User: How does a binder grip a surface where exposed valines and a phenylalanine lie among acidic side chains? That is the problem at this site on glycine cleavage system H protein.

The target is: MSRYFTEDHEWVDVDGDIGTVGISEYAQSQLGDIVFVDVPEDGKALSKGDEAAVVESVKAASDVYSPVSGNVLEGNSQLADDPSLVNSDAEGEGWFFKITLSDPSELETLMDETAYEAFVAKL

The starting 88-residue minibinder is: SRFVALLMRMKERGELIYIINDPALKAEVIKGLKREMSALLSIKRGYRRIKRIFPGDMEIHREADEGIEEVDAEGAKVRILLYILLNN

Modelled complex:
């Protein structure tokens, strides 16, 4: 399993041809208390950079962009009942959706964990 | 919407405590607010899609941008109400 990050603070964990997507610990800390999450429907076709999900806090609404192209396998149904899971476990159980990758070469354009940590340190 | 407007007036009058102190009612109101947010997001996505389909039409873009602004303003009210109810 390998984890990659975007400059918009999305992460993707890749296991075979399946990616799990969420937002980083840094992103949730900047948003504050999350009160609503909208995840994509099963089967939705996404291209890298598409608006895939929405996260709402009292301070802001933010789009979550897909870090990779593919078809959505499932959204995290727990977030409808408990959006604060994104605050408490952003990089674990607070995942947003799973996607079957259509173009694994896109991962080469993303940051690994070390590069992302360096990116965040400069913010 | 009338539902969000009523709740905002109740907030202004300090009347949300009546909802907070009734767990069954609070749960129903939270559910209603989540439905409002979902509907607002659907409308916003519709405006965004229209803009992508008509990229050179300045009047359509102006109308869509005004609509998105109204959706965002309503969404801000929903977020505040959800925050209060989810944390009390």

Model: It has to cover the greasy groups while leaving the charges with water or a partner. Here the binder's third and fourth helices face target strands bearing V35, F36 and V54, alongside acidic D38 and E56. All structures and outcomes here are computed predictions, with no laboratory measurement behind them.

User: What does the binder swap A76Q do?

Model: A76, in the fourth helix, has no stable contact with the target. The swap is expected to reduce affinity, so the starting design remains the baseline, the best design so far. Glutamine finds no partner either, and the contacts leave the loss unexplained.

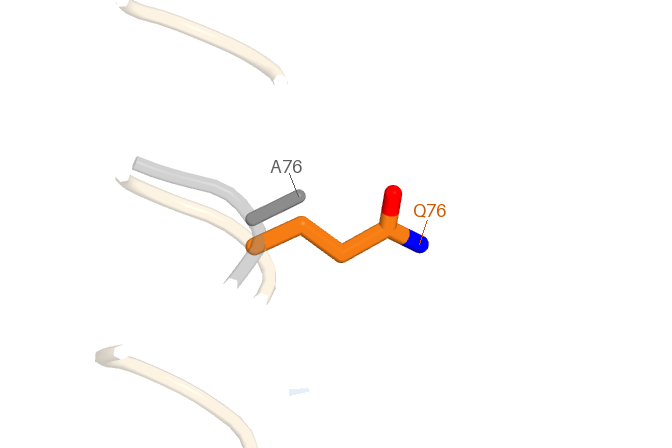
A76Q is shown with no target residue near enough to draw; close-ups color the old side chain gray, the new one orange and target residues blue. These views use one predicted model apiece and draw its polar contacts as dashes; only those that persist from model to model count as bonds in the text.

User: And L6I, in the first helix?

Model: L6 makes no lasting target contact. Isoleucine is predicted to be advantageous and joins the baseline. It also stays off the target, so any benefit may come through the binder's own packing.

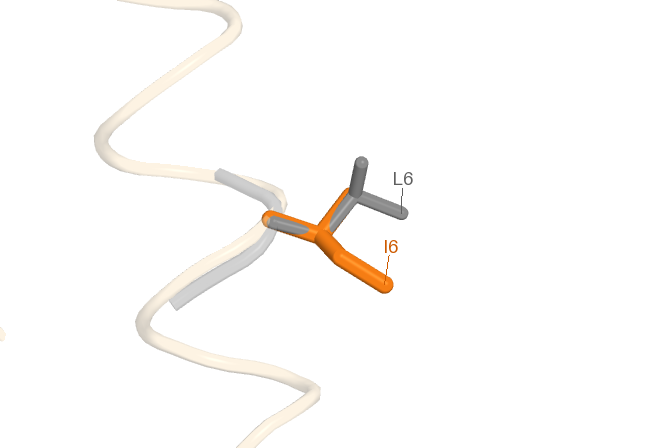
L6I is shown with no target residue nearby.

User: What about L41K+R48M+R52K, in the third helix?

Model: L41 rests on target F36, D38 and V54, R48 pairs with target E51 and D63, and R52 has no steady partner. This mutant is predicted to be severely damaging, with no reliable binding arrangement. Charging a greasy contact and removing salt bridges could both contribute.

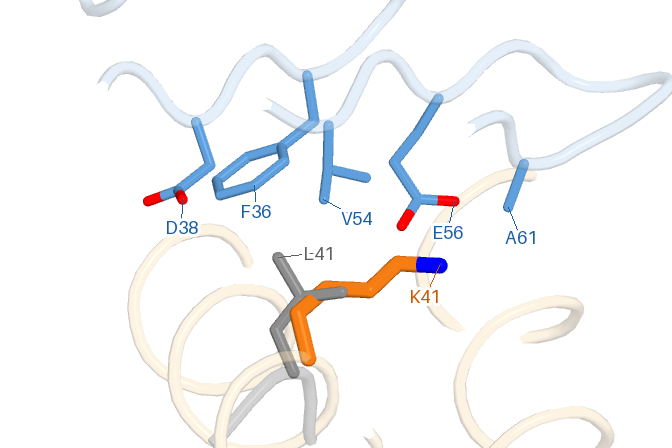
L41K is overlaid on the earlier pose near target F36, D38 and V54.

User: How does Y83R fare?

Model: Y83, in the fourth helix, covers target V35 and V58 and hydrogen-bonds to target D33. Arginine is expected to reduce affinity sharply. No dependable complex emerges, suggesting that the valines need the ring more than the nearby acid needs a positive charge.

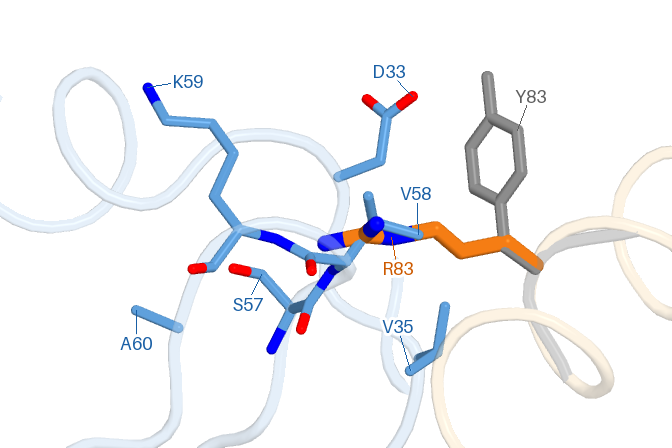
Y83R is overlaid on the earlier pose beside target D33, V35 and V58.

User: What happens with L41R+R79Y+Y83L?

Model: L41 and Y83 cover hydrophobic patches, while R79 forms a salt bridge with target E56 and a hydrogen bond to the target's S57 backbone. The combination is predicted to be very damaging. Its placement is uncertain, perhaps because packing and charge pairing are disturbed together.

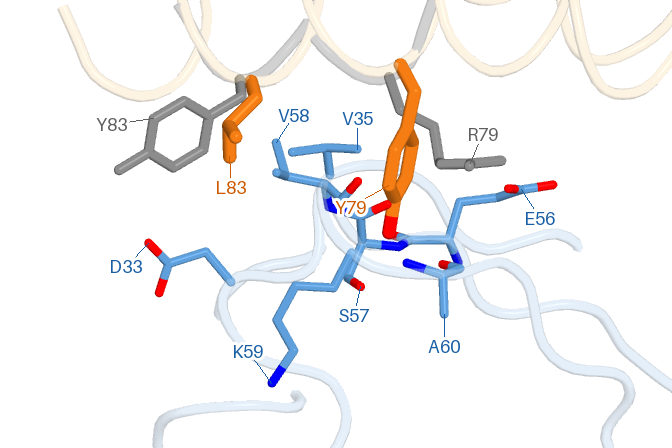
R79Y+Y83L is superimposed on the earlier pose near target V35, E56 and V58.

User: And M37N+R79T+Y83K?

Model: M37, in the third helix, lies against target F36 and E56, while R79 and Y83 share target V35. A large reduction in affinity is expected. The binder has no convincing placement, and the polar replacements probably cover this surface poorly.

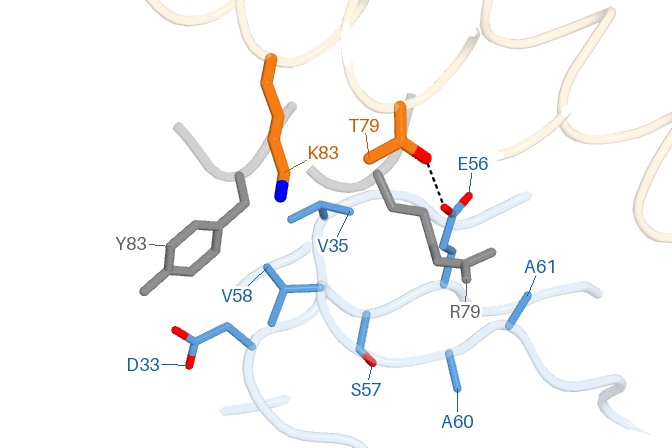
R79T+Y83K appears with target D33, V35, E56 and V58.

User: What does K34R+G75K+R79K do?

Model: K34, in the third helix, touches target F36 and the backbone of target A80. G75, in the fourth, has no partner, and R79 pairs with target E56. The mutant is expected to enhance affinity and becomes the baseline.

R34 now lies against target F36 and A80 and hydrogen-bonds to the target's V37 backbone. K75 and K79 both pair with target E56, and K79 bonds to the backbone at target S57 and A60. Binder L86 reaches target P83, although the salt bridges from binder R45 to target D38 and binder R48 to target E51 disappear. Two amines around one acid may help, but no swap can be credited alone.

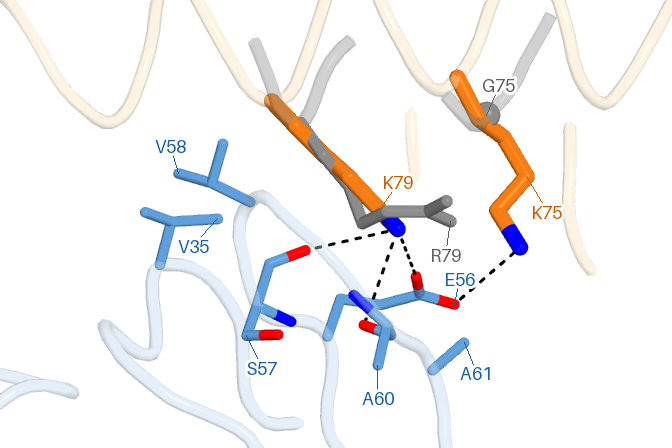
G75K+R79K appears with target E56, S57 and A60.

User: What about R34W+K75R+Y83K?

Model: R34 holds the target's V37 backbone, K75 pairs with target E56, and Y83 covers target D33, V35 and V58. These swaps are predicted to be strongly damaging. W34 packs broadly and R75 keeps the salt bridge, but K83 retains only target V58, and binder L41 leaves target F36. Lost hydrophobic cover is a plausible cause.

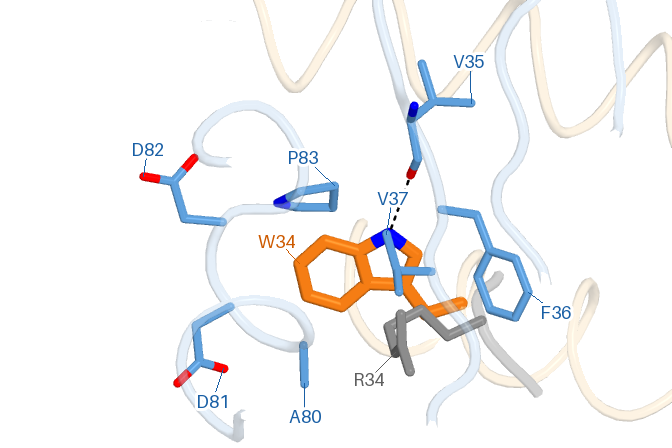
R34W is shown among target F36, A80, D81 and P83.

User: And R34K+G46A+K79R?

Model: R34 and K79 both bond to the target's backbone, while G46, in the third helix, has no steady contact. This mutant is expected to reduce affinity. The bonds to target V37 and A60 go, as does packing on target P83. Salt bridges to target D38 and E51 return, apparently without compensating.

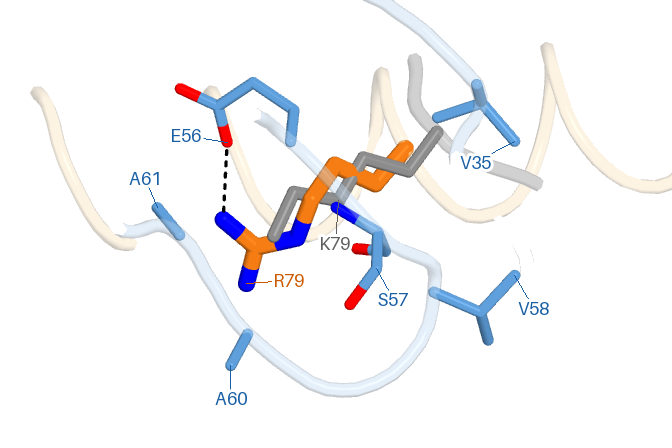
K79R is shown beside target V35, E56 and S57.

User: How about L82S+Y83N+L86F?

Model: All three fourth-helix residues touch target V35, and L86 also meets target P83. The predicted effect is highly damaging. No trustworthy pose results, plausibly because serine and asparagine dismantle the greasy cluster around that valine.

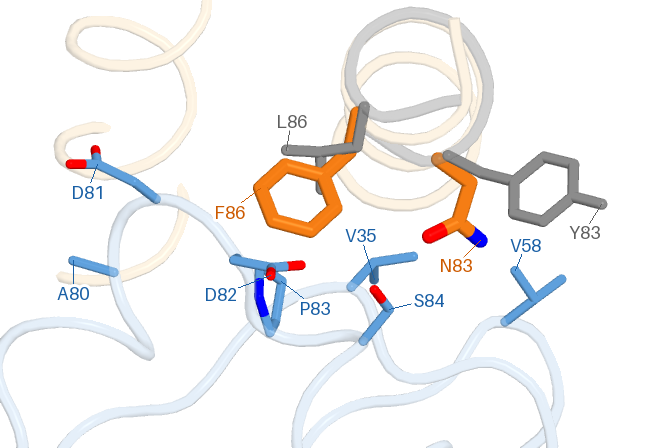
Y83N+L86F is overlaid on the earlier pose near target V35, V58 and P83.

User: What comes of S38K+I68E+A76Q?

Model: S38, in the third helix, only grazes target F36, and I68 and A76, in the fourth, lack stable contacts. The set is predicted to be advantageous and enters the baseline. K38 lies along target F36 and pairs with target D38, a natural fit for a hydrocarbon stem with a charged tip. Q76 hydrogen-bonds to the target's V58 backbone, while E68 has no partner. A76Q alone was unfavorable, so its new bond may depend on the swaps around it.

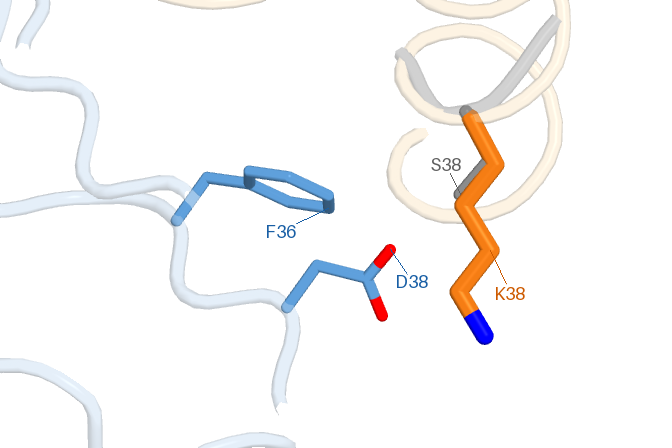
S38K appears with target F36 and D38.

User: What about A24E+Y47L+K79R?

Model: A24 and Y47, in the third helix, have no steady target contacts, whereas K79 touches target V35, E56, S57 and V58. The mutant is expected to reduce affinity greatly. R79 keeps the salt bridge but loses target V58, binder R34 shifts its bonding from target V37 to A80 and D81, and binder L86 leaves target P83. The bulkier arginine may nudge the helices, though the other swaps could affect the fold.

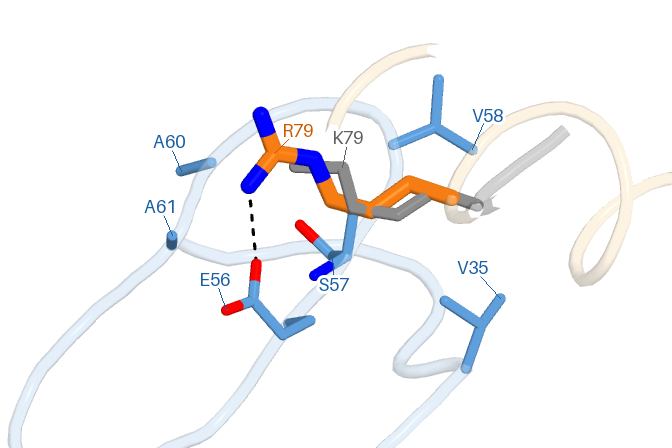
K79R is drawn with target E56, S57 and V58.

User: And A27K+R34K+K79R?

Model: A27, in the third helix, has no partner, R34 bonds to target V37, and K79 pairs with target E56. Predictions make this very damaging. R79 keeps lysine's contacts, but K34 bonds to target A80 instead, and binder L86 again loses target P83. With salt bridges gained elsewhere, the contacts hardly explain so large a drop.

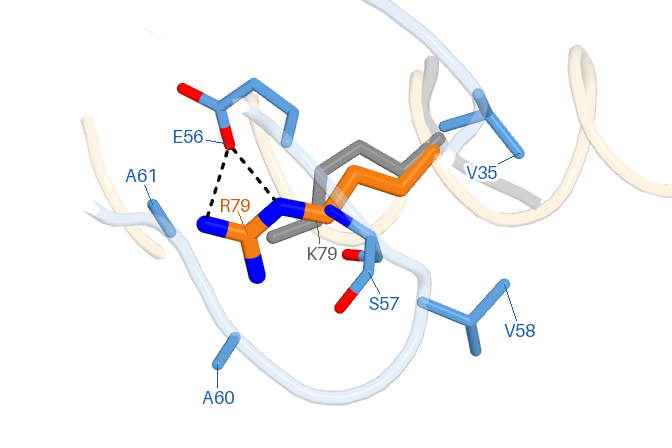
K79R sits near target V35, E56 and V58.

User: What does L41F+K75R+K79A do?

Model: L41 covers target F36 and V54, and both lysines pair with target E56. The swaps are expected to reduce affinity steeply. F41 touches more of the target and R75 keeps its salt bridge, but A79 loses both its charge pairing and its backbone bond. That loss may outweigh the added packing.

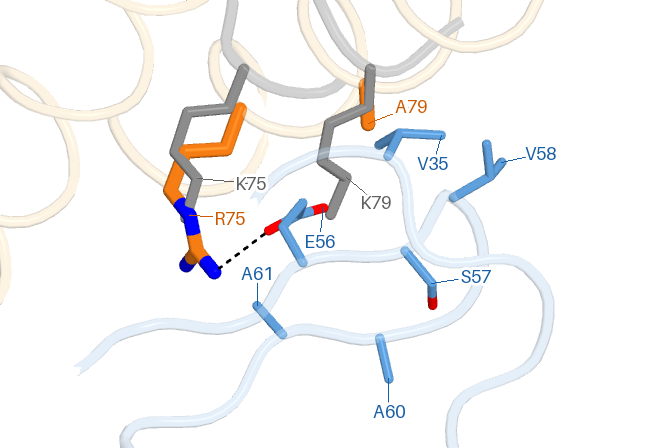
K75R+K79A is shown with target E56, S57 and V58.

User: How does Q76M+K79I+Y83M fare?

Model: Q76 and K79 bond to the backbone at target V58 and S57, respectively, and Y83 covers the target's valines. This mutant is predicted to be severely damaging and has no settled placement. The replacements cannot donate side-chain hydrogen bonds, so greasiness alone seems insufficient here.

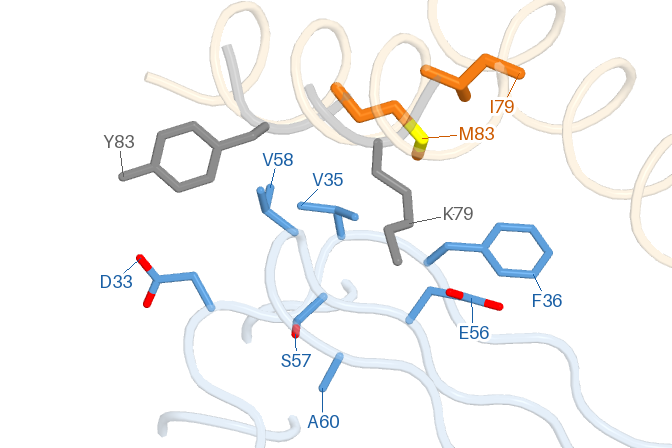
K79I+Y83M is superimposed on the earlier pose near target V35, E56 and V58.

User: And K75Y+K79M+L82W?

Model: The lysines share target E56, and L82 rests on target V35. Affinity is expected to be much reduced. No reliable complex forms in the prediction, possibly because the acid loses both positive partners while tryptophan crowds the valine.

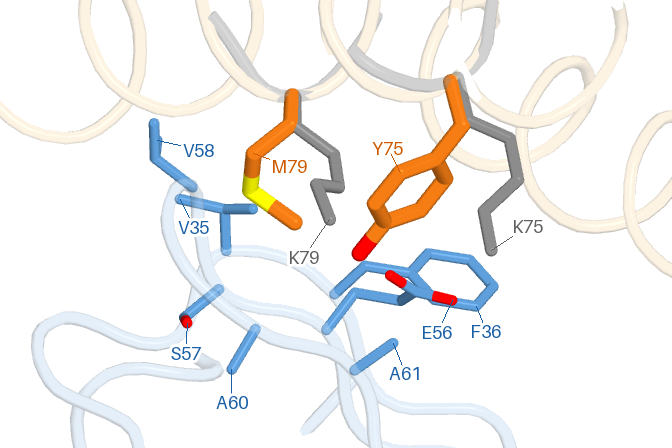
K75Y+K79M is overlaid on the earlier pose beside target V35, E56 and S57.

User: What about M37Y?

Model: M37 lies against target F36. Tyrosine is predicted to be strongly damaging. It adds a hydrogen bond to target E56, but binder K38 leaves target F36, and binder R34 and Q76 lose their bonds to target V37 and V58. The rigid ring probably disturbs the surrounding fit.

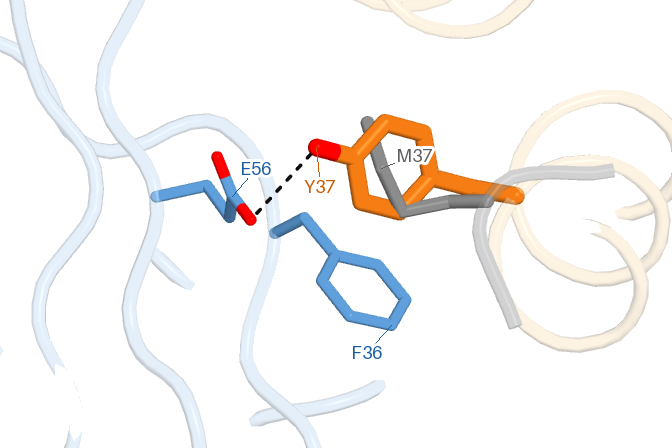
M37Y appears with target F36 and E56.

User: And R34L+M37I+K79M?

Model: R34 and M37 both touch target F36, and K79 pairs with target E56. The combination is expected to reduce affinity markedly, and its position on the target is unresolved. Losing the charged tips that bonded to the target's backbone is a likely contributor.

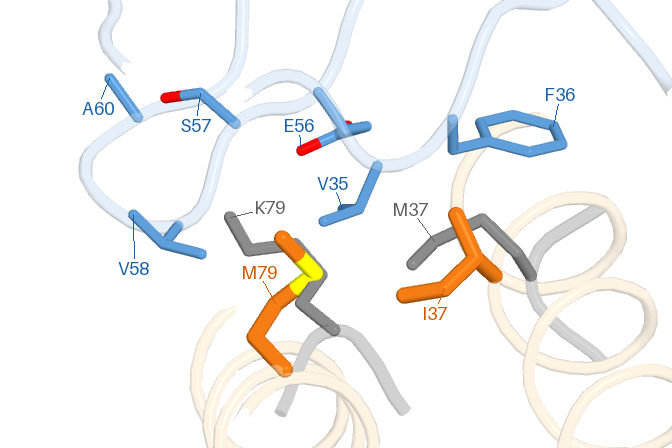
M37I+K79M is overlaid on the earlier pose near target F36, E56 and S57.

User: Which design comes out best, and what does this target want?

Model: The best carries L6I+K34R+S38K+I68E+G75K+A76Q+R79K, which together are expected to enhance affinity greatly over the start.

Its sequence is: SRFVAILMRMKERGELIYIINDPALKAEVIKGLRREMKALLSIKRGYRRIKRIFPGDMEIHREADEGEEEVDAEKQKVKILLYILLNN

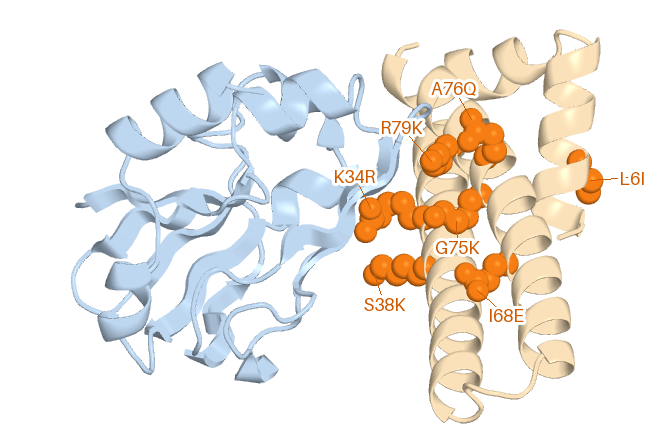
The final complex shows the target in pale blue and the binder in pale orange, with side chains that differ from the start as orange spheres.

The predictions favor a hydrophobic center edged with long hydrogen-bond donors. Binder M37 and L41 cover target F36, while binder L82, Y83 and L86 surround target V35. Single swaps support flexible methionine over tyrosine at 37, and tyrosine over arginine at 83.

Around that center, they favor binder K75 and K79 at target E56, binder K38 at target D38, and binder R34 and Q76 at the target's backbone, although these preferences come from grouped swaps.

They disfavor mutants that put charge at binder positions 41 or 83, or that replace K79, even with arginine. An extra contact appears to be a poor trade when it costs the existing backbone bonds or hydrophobic cover.